The target was the carrier domain of AM-toxin synthetase AMT1 from Alternaria alternata.

Target sequence: PPVTDMEKHVQKLWARVLTLENAGEISLDDSFIRLGGDSIAAMKLVSLAAKAGLGLTVAQIFRHTKLEDQARHVTLLT

Starting minibinder sequence: SNRVFSEEFLKRLAKLLRKRLKDSEEFAEESSGRVRRILKHLLKLAKKVIKAVDEGDFDKADELFRERIEYAVSQ

Computed backbone of the complex, before any changes:
Amino acid sequence: PPVTDMEKHVQKLWARVLTLENAGEISLDDSFIRLGGDSIAAMKLVSLAAKAGLGLTVAQIFRHTKLEDQARHVTLLT
Amino acid sequence: SNRVFSEEFLKRLAKLLRKRLKDSEEFAEESSGRVRRILKHLLKLAKKVIKAVDEGDFDKADELFRERIEYAVSQ
Repeated sequence: PPVTDMEKHVQKLWARVLTLENAGEISLDDSFIRLGGDSIAAMKLVSLAAKAGLGLTVAQIFRHTKLEDQARHVTLLT
Repeated sequence: SNRVFSEEFLKRLAKLLRKRLKDSEEFAEESSGRVRRILKHLLKLAKKVIKAVDEGDFDKADELFRERIEYAVSQ
């Protein structure tokens, strides 16, 4: 299925915090942890998401490690 | 063994933590308040995980990594 706009945002954020060169090569079923994400990367992700107006917590990142699942739990900050 | 994470995973994790250490320290220094305090604690625990892996103490590395996740989740 096509990649949603939110999933594209999450791909870019993951690429940044995981130091990956190509956000588009991250599969929807990839795991944040398996790609090398840790607690500090998760904190960076929360911080960068918030700067982009997106709500995500460290708990959610570790609870929903698959990209597509995590993207479904991202909220819009007001 | 009572470990949750394999030796193979912990070794790979230690390599990634080591490679990212300077960037993570810089990110922590650029952060402020509560976020900086949390990041500095996570960095301290990361160094302990790396040391435990370097010493071949994978039971300790597993325990420290799990403690690190639990701490981050609780913040």

Every structure and effect described here came from a computational prediction of the interface, not from measurement.

## Step 1: I38V, L39F, I69K

Binder I38 and L39, on helix 2, both rested against target M43, while I69 on helix 3 met target F62. With I38V, L39F and I69K, the design ranked lower than the starting sequence, which remained the parent sequence. All three positions kept their partners, and F39 also reached target I40, so the contacts did not explain the decline.

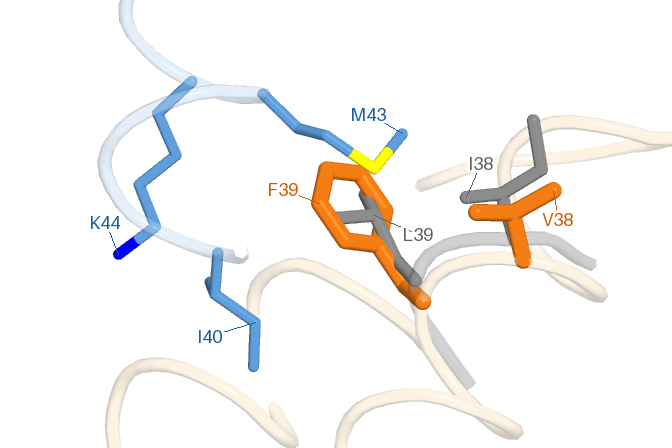
L39F and I38V near target I40, M43 and K44, with old side chains in gray, new ones in orange and target residues in blue. Only one of the repeated predictions is pictured each time, with dashes for its possible hydrogen bonds; only those that persist from model to model count as bonds in the text.

## Step 2: R20V, L39F

R20V replaced a helix 1 arginine that hydrogen-bonded to the backbone of target G36, and L39F again enlarged a side chain lying on target M43. Predicted binding was greatly reduced. No reliable binding pose emerged. Valine's side chain cannot donate a hydrogen bond, a plausible cause, although the phenylalanine may have contributed.

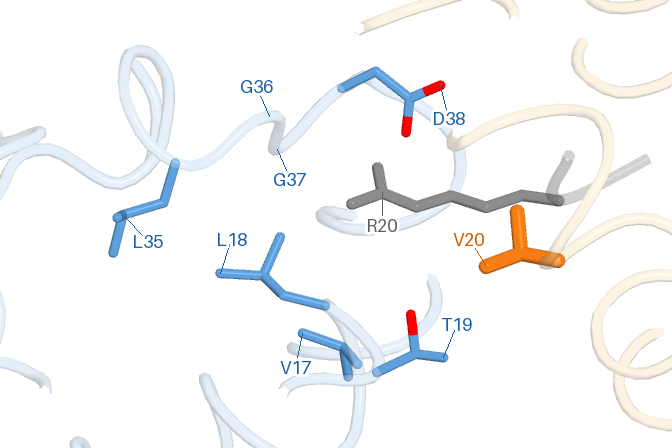
R20V beside target L35, G36, G37 and D38.

## Step 3: R20S, R68Y

R20S removed the same arginine from target G36, while R68Y replaced a helix 3 arginine that formed a salt bridge with target D38 and touched I40. The variant scored far below the parent sequence and could not be placed with confidence. Losing two positive, hydrogen-bonding side chains near an acidic loop may have been responsible.

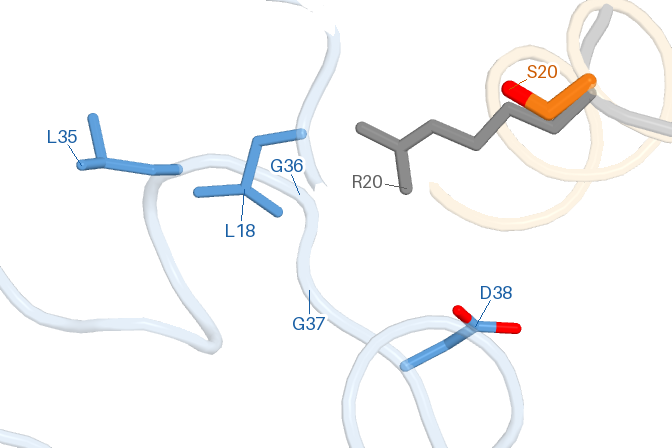
R20S near target G36, G37 and D38, with the variant laid onto the earlier design's pose.

## Step 4: S24Q, I38Y, L43V

Binder S24 on helix 1 and L43 on helix 2 both contacted target I40, and binder I38 lay on target M43. Together, S24Q, I38Y and L43V were predicted to diminish binding sharply. The resulting pose was uncertain. Two larger side chains and one smaller one may have spoiled the fit around these hydrophobic target residues.

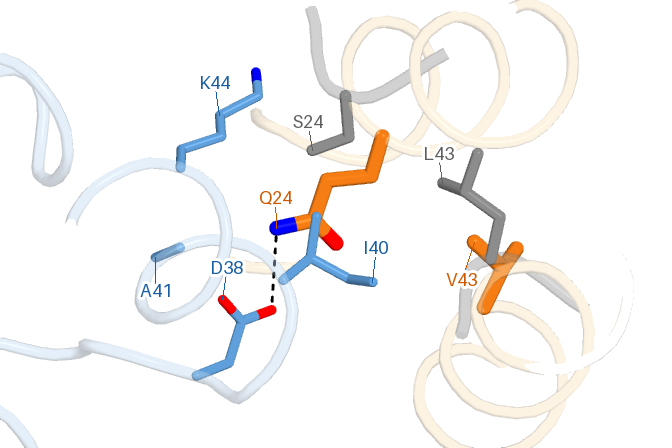
S24Q and L43V around target D38, I40, A41 and K44.

## Step 5: F27Q

The single change F27Q put a polar amide in place of a helix 1 aromatic ring that leaned on target K44. This design ranked much worse, and its position on the target was unresolved. The ring probably supplied a broad nonpolar surface for the lysine's hydrocarbon stem, which glutamine could not match.

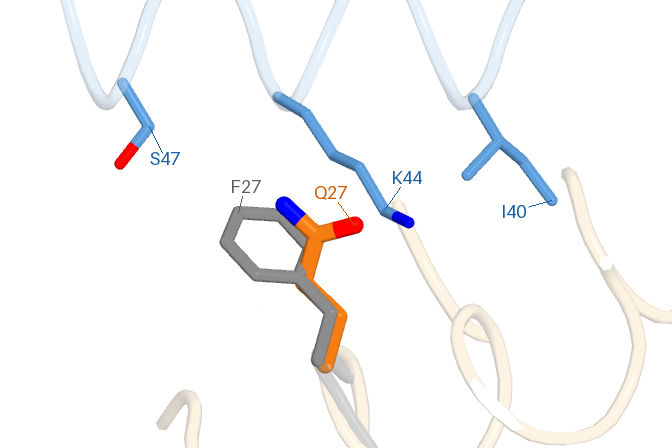
F27Q near target I40, K44 and S47, with the variant superimposed on the earlier design's pose.

## Step 6: V35A, V49I

On helix 2, V35A trimmed a residue that only grazed target M43, and V49I enlarged one with no consistent target contact. Predicted binding was greatly improved, and both changes entered the parent sequence. Binder A35 still only brushed target M43, and I49 gained no steady partner, leaving the result unexplained by contacts. Alanine's preference for helices or better packing within the binder could have helped, but neither change was tested alone.

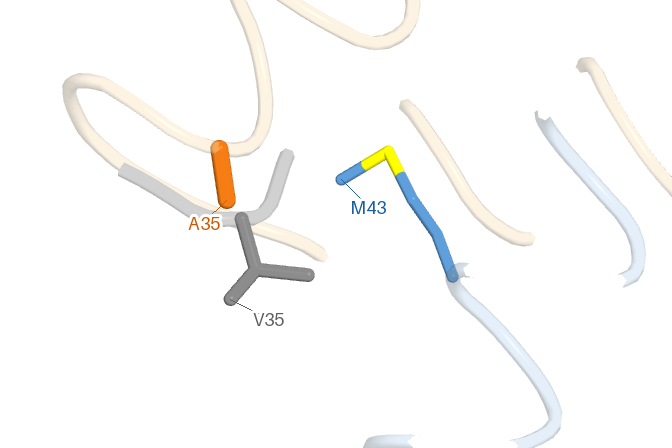
V35A next to target M43.

## Step 7: L17N, R68Y, V73L

Binder L17 on helix 1 lay against target D38. Binder R68 paired with the same aspartate and used its backbone to hydrogen-bond to target S39, while V73 on helix 3 covered target A59 and F62. The combination of L17N, R68Y and V73L ranked far lower than the new parent sequence and gave no dependable pose. Both variants containing R68Y had now fared badly, hinting that a bulky ring fitted poorly there, though each carried other changes.

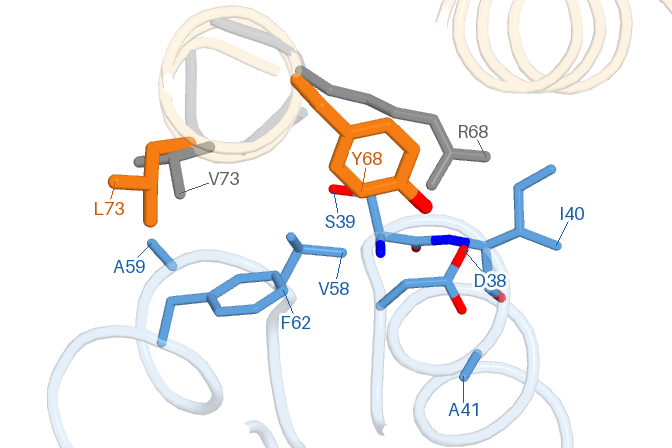
R68Y and V73L near target D38, S39, A59 and F62, with the variant laid onto the earlier design's pose.

## Step 8: L42Y

L42Y changed a helix 2 leucine seated against target S39 and I40. On its own, it was predicted to diminish binding severely. The complex could not be modelled with confidence. A likely explanation is that the space suited a compact aliphatic side chain and could not accommodate tyrosine's longer ring and polar hydroxyl.

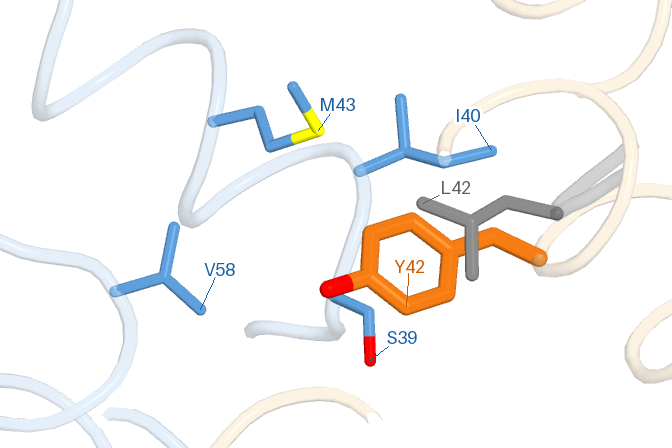
L42Y among target S39, I40, M43 and V58.

## Step 9: L13D, S24D, R68Q

L13D and S24D added acids to helix 1, where L13 had skimmed target D38 and S24 had touched target I40. R68Q replaced the arginine salt-bridged to target D38 with a neutral amide. The variant scored above the parent sequence and took its place.

Binder D24 stayed on target I40 and gained a salt bridge to K44, while binder Q68 lay against target S39 and retained the backbone hydrogen bond. However, D13 brought a negative charge close to target D38, and binder L17 and L39 lost contact with target D38 and I40, respectively. The new salt bridge may have outweighed these costs, but this step did not separate the three changes.

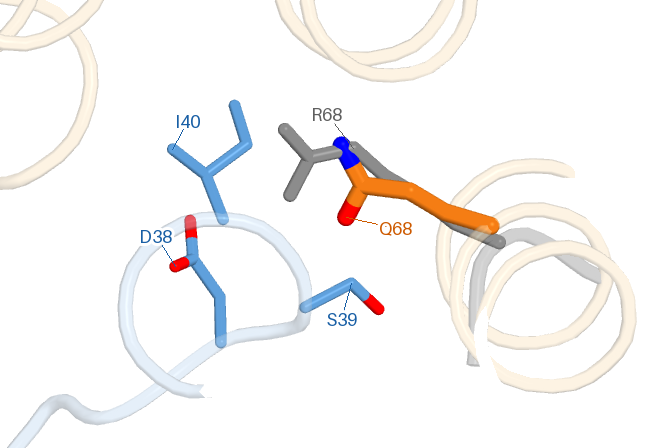
R68Q beside target D38, S39 and I40.

## Step 10: D13L

D13L restored the original leucine where the binder's aspartate had sat near the like-charged target D38. The design ranked higher and became the parent sequence, retaining D24 and Q68. L13 settled against target G36, which binder L16 no longer touched, and binder F5, F9 and L17 gained contacts with target I33, R34 and D38, respectively. Relief of charge repulsion probably let helix 1 sit better on the loop, suggesting that the previous gain had come despite L13D.

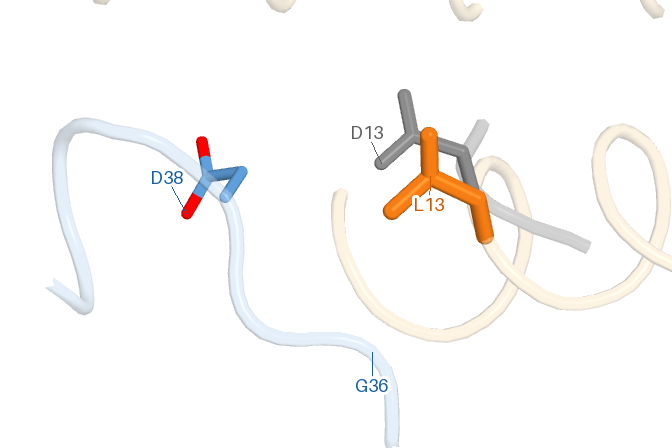
D13L beside target G36 and D38.

## Step 11: R20S

Binder R20 now made both a hydrogen bond to the backbone of target G36 and a salt bridge to D38. With R20S as the only change, predicted binding was strongly reduced. Serine found no lasting partner, and binder F9 lost its contact with target R34. Arginine's reach and charge appeared to anchor helix 1, consistent with the earlier variants that replaced it.

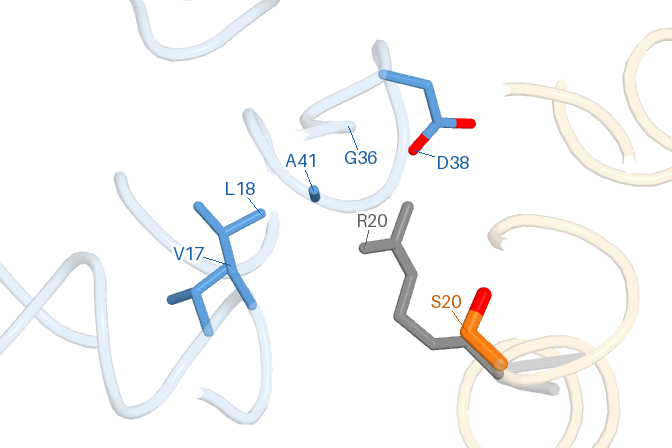
R20S near target V17, L18, G36 and D38.

## Step 12: L13R, L43Q, I69M

L13R, L43Q and I69M altered one hydrophobic residue on each helix, previously in contact with target G36, I40 and F62, respectively. The result ranked worse than the parent sequence. R13 hydrogen-bonded to the backbone of target I33 and G37, but Q43 and M69 made only glancing contacts, and binder F5 and F9 came away from target I33. The added hydrogen bonds apparently did not make up for the lost nonpolar packing.

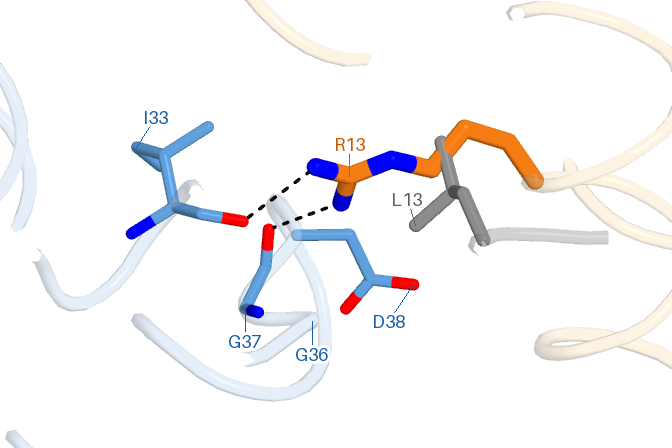
L13R alongside target I33, G36, G37 and D38.

## Step 13: Q68N

Q68N shortened by one carbon a helix 3 glutamine that touched and hydrogen-bonded to both target D38 and S39. Predicted binding was essentially unchanged, and the parent sequence was kept. Asparagine preserved the hydrogen bonds to target S39 but not the one to D38. This suggested that either amide could serve and that the bond to D38 was dispensable.

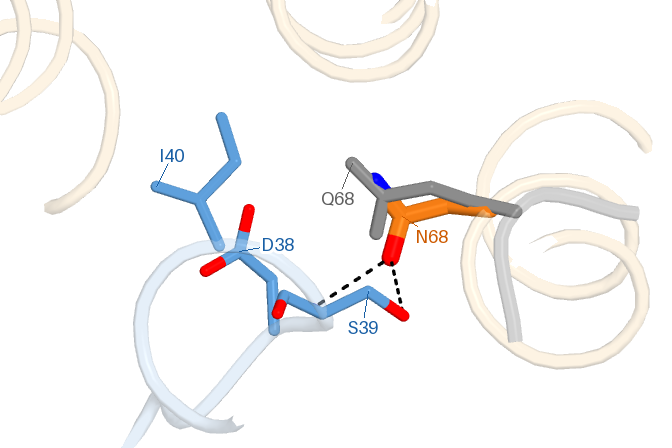
Q68N next to target D38, S39 and I40.

## Step 14: D23E, A35S, A46M

D23E on helix 1, with A35S and A46M on helix 2, changed residues that had only marginal contact with target K44, M43 and I40, respectively. The variant scored about level with the parent sequence and was not carried forward. M46 now rested on target I40, while binder E23 and S35 stayed peripheral. These positions seemed tolerant, although opposing effects could have cancelled.

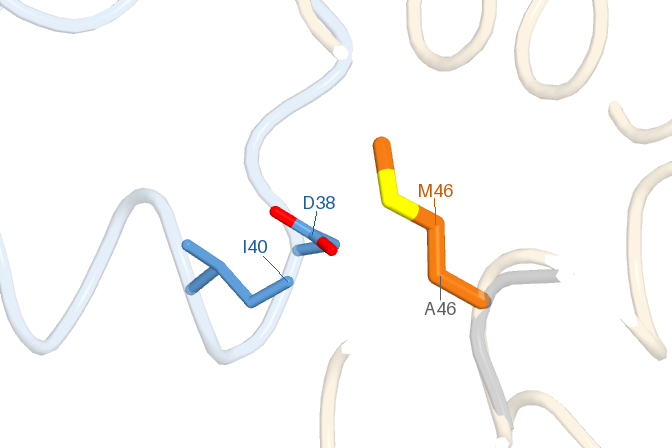
A46M near target D38 and I40.

## Step 15: L39I, L42F, Q68M

Binder L39 touched target M43, binder L42 spanned target S39, I40 and M43, and binder Q68 hydrogen-bonded to target D38 and S39. Introducing L39I, L42F and Q68M made the design rank far worse. The two helix 2 positions kept their partners, but of the hydrogen bonds at position 68, only the one from its backbone survived. Loss of the amide may have mattered, as may crowding by another aromatic ring at position 42.

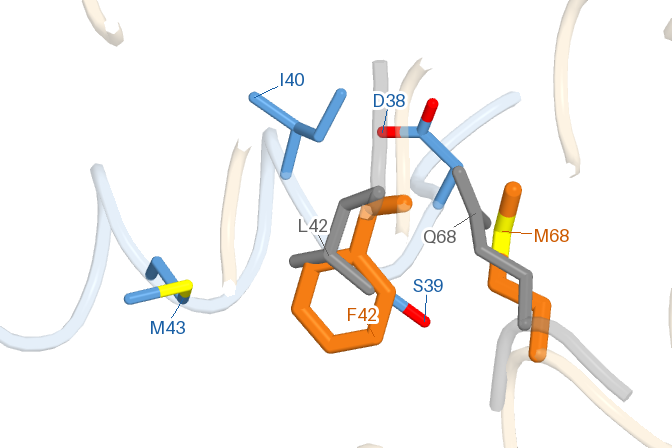
Q68M and L42F against target D38, S39, I40 and M43.

## Step 16: R20N, V73W

R20N shortened and neutralized the residue bonded to target G36 and D38, and V73W put a large ring where valine had met target A59 and F62. The pair scored far below the parent sequence. The binder adopted a different pose, with N20 on target T57 and W73 against target V17, K44 and L48, hydrogen-bonded to S47. Loss of the arginine anchor, the bulk of tryptophan, or both probably disfavored the original arrangement.

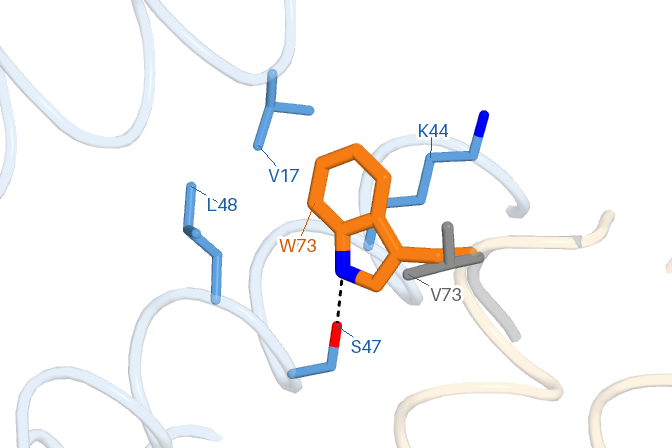
V73W near target V17, K44, S47 and L48, with the old binder laid onto the new pose.

## Step 17: L13M, F27M, A72L

L13M replaced the leucine on target G36, and F27M replaced the ring spanning target M43, K44 and S47. A72L enlarged a helix 3 residue that just reached target S39 and V58. Predicted binding was reduced. M13 stayed on target G36 and L72 engaged target S39, M43 and V58, but M27 retained only target K44, and binder V73 lost target A59. The narrower coverage at position 27 was a plausible cost, in line with F27Q, though L72 may also have shifted helix 3.

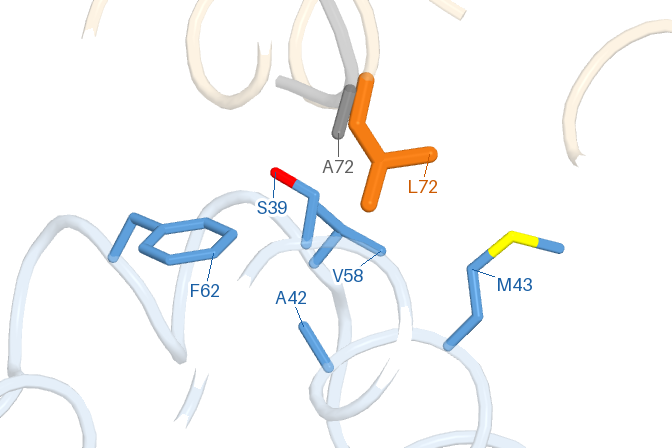
A72L among target S39, A42, M43, V58 and F62.

## Step 18: I38W, F65R

I38W enlarged a helix 2 residue lying on target M43, while F65R put a charge in place of a helix 3 ring that contacted target I33 and D38. The design ranked much lower. R65 hydrogen-bonded to the backbone of target I33 and G37, but W38 had no stable contact, and binder F9, L17 and F27 each lost a partner. As in step 12, new backbone hydrogen bonds seemed a poor exchange for hydrophobic packing, although neither change was isolated.

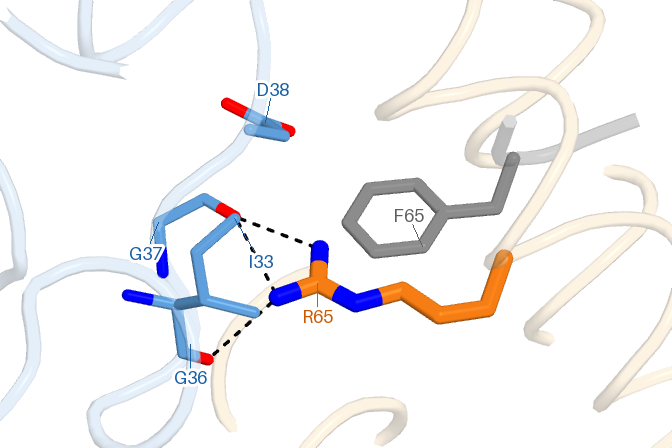
F65R beside target I33, G36, G37 and D38.

## The final design

The best design was the parent sequence established in step 10. It carried S24D, V35A, V49I and R68Q, ranked far better than the start and had a confidently predicted interface.

Final sequence: SNRVFSEEFLKRLAKLLRKRLKDDEEFAEESSGRARRILKHLLKLAKKIIKAVDEGDFDKADELFREQIEYAVSQ

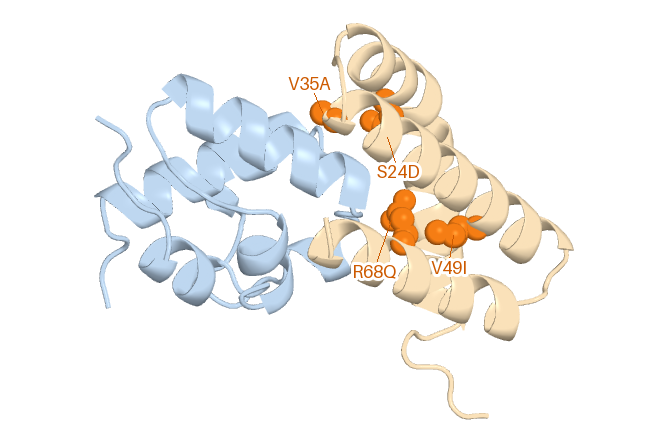
The final complex, with the target in pale blue, the binder in pale orange and side chains that differ from the start as orange spheres.

## What the predictions favored

At the target's G36–D38 loop, the predictions favored arginine at binder position 20, long enough to reach both the backbone and the acid. Nonpolar binder residues F5, F9, L13, L17 and F65 covered the stretch from target I33 to D38, and leucine was preferred to aspartate at position 13.

Along the adjoining target helix, I40 and M43 were best matched by the binder's medium-sized aliphatic residues I38, L39, L42 and L43, with an aromatic ring at position 27 lying across target M43, K44 and S47. Either glutamine or asparagine at position 68 supplied hydrogen bonds to target S39, and binder I69 and V73 covered the patch formed by target A59 and F62. Binder D24, paired with target K44, came with an improvement, as did A35 and I49, but their individual contributions remained unknown.

The clearest changes to avoid were removing binder R20, replacing F27 with a polar residue, placing tyrosine at position 42 and putting an acid at position 13. Less directly, the combined changes argued against large rings at positions 38, 39, 68 and 73, and against trading hydrophobic packing for additional hydrogen bonds.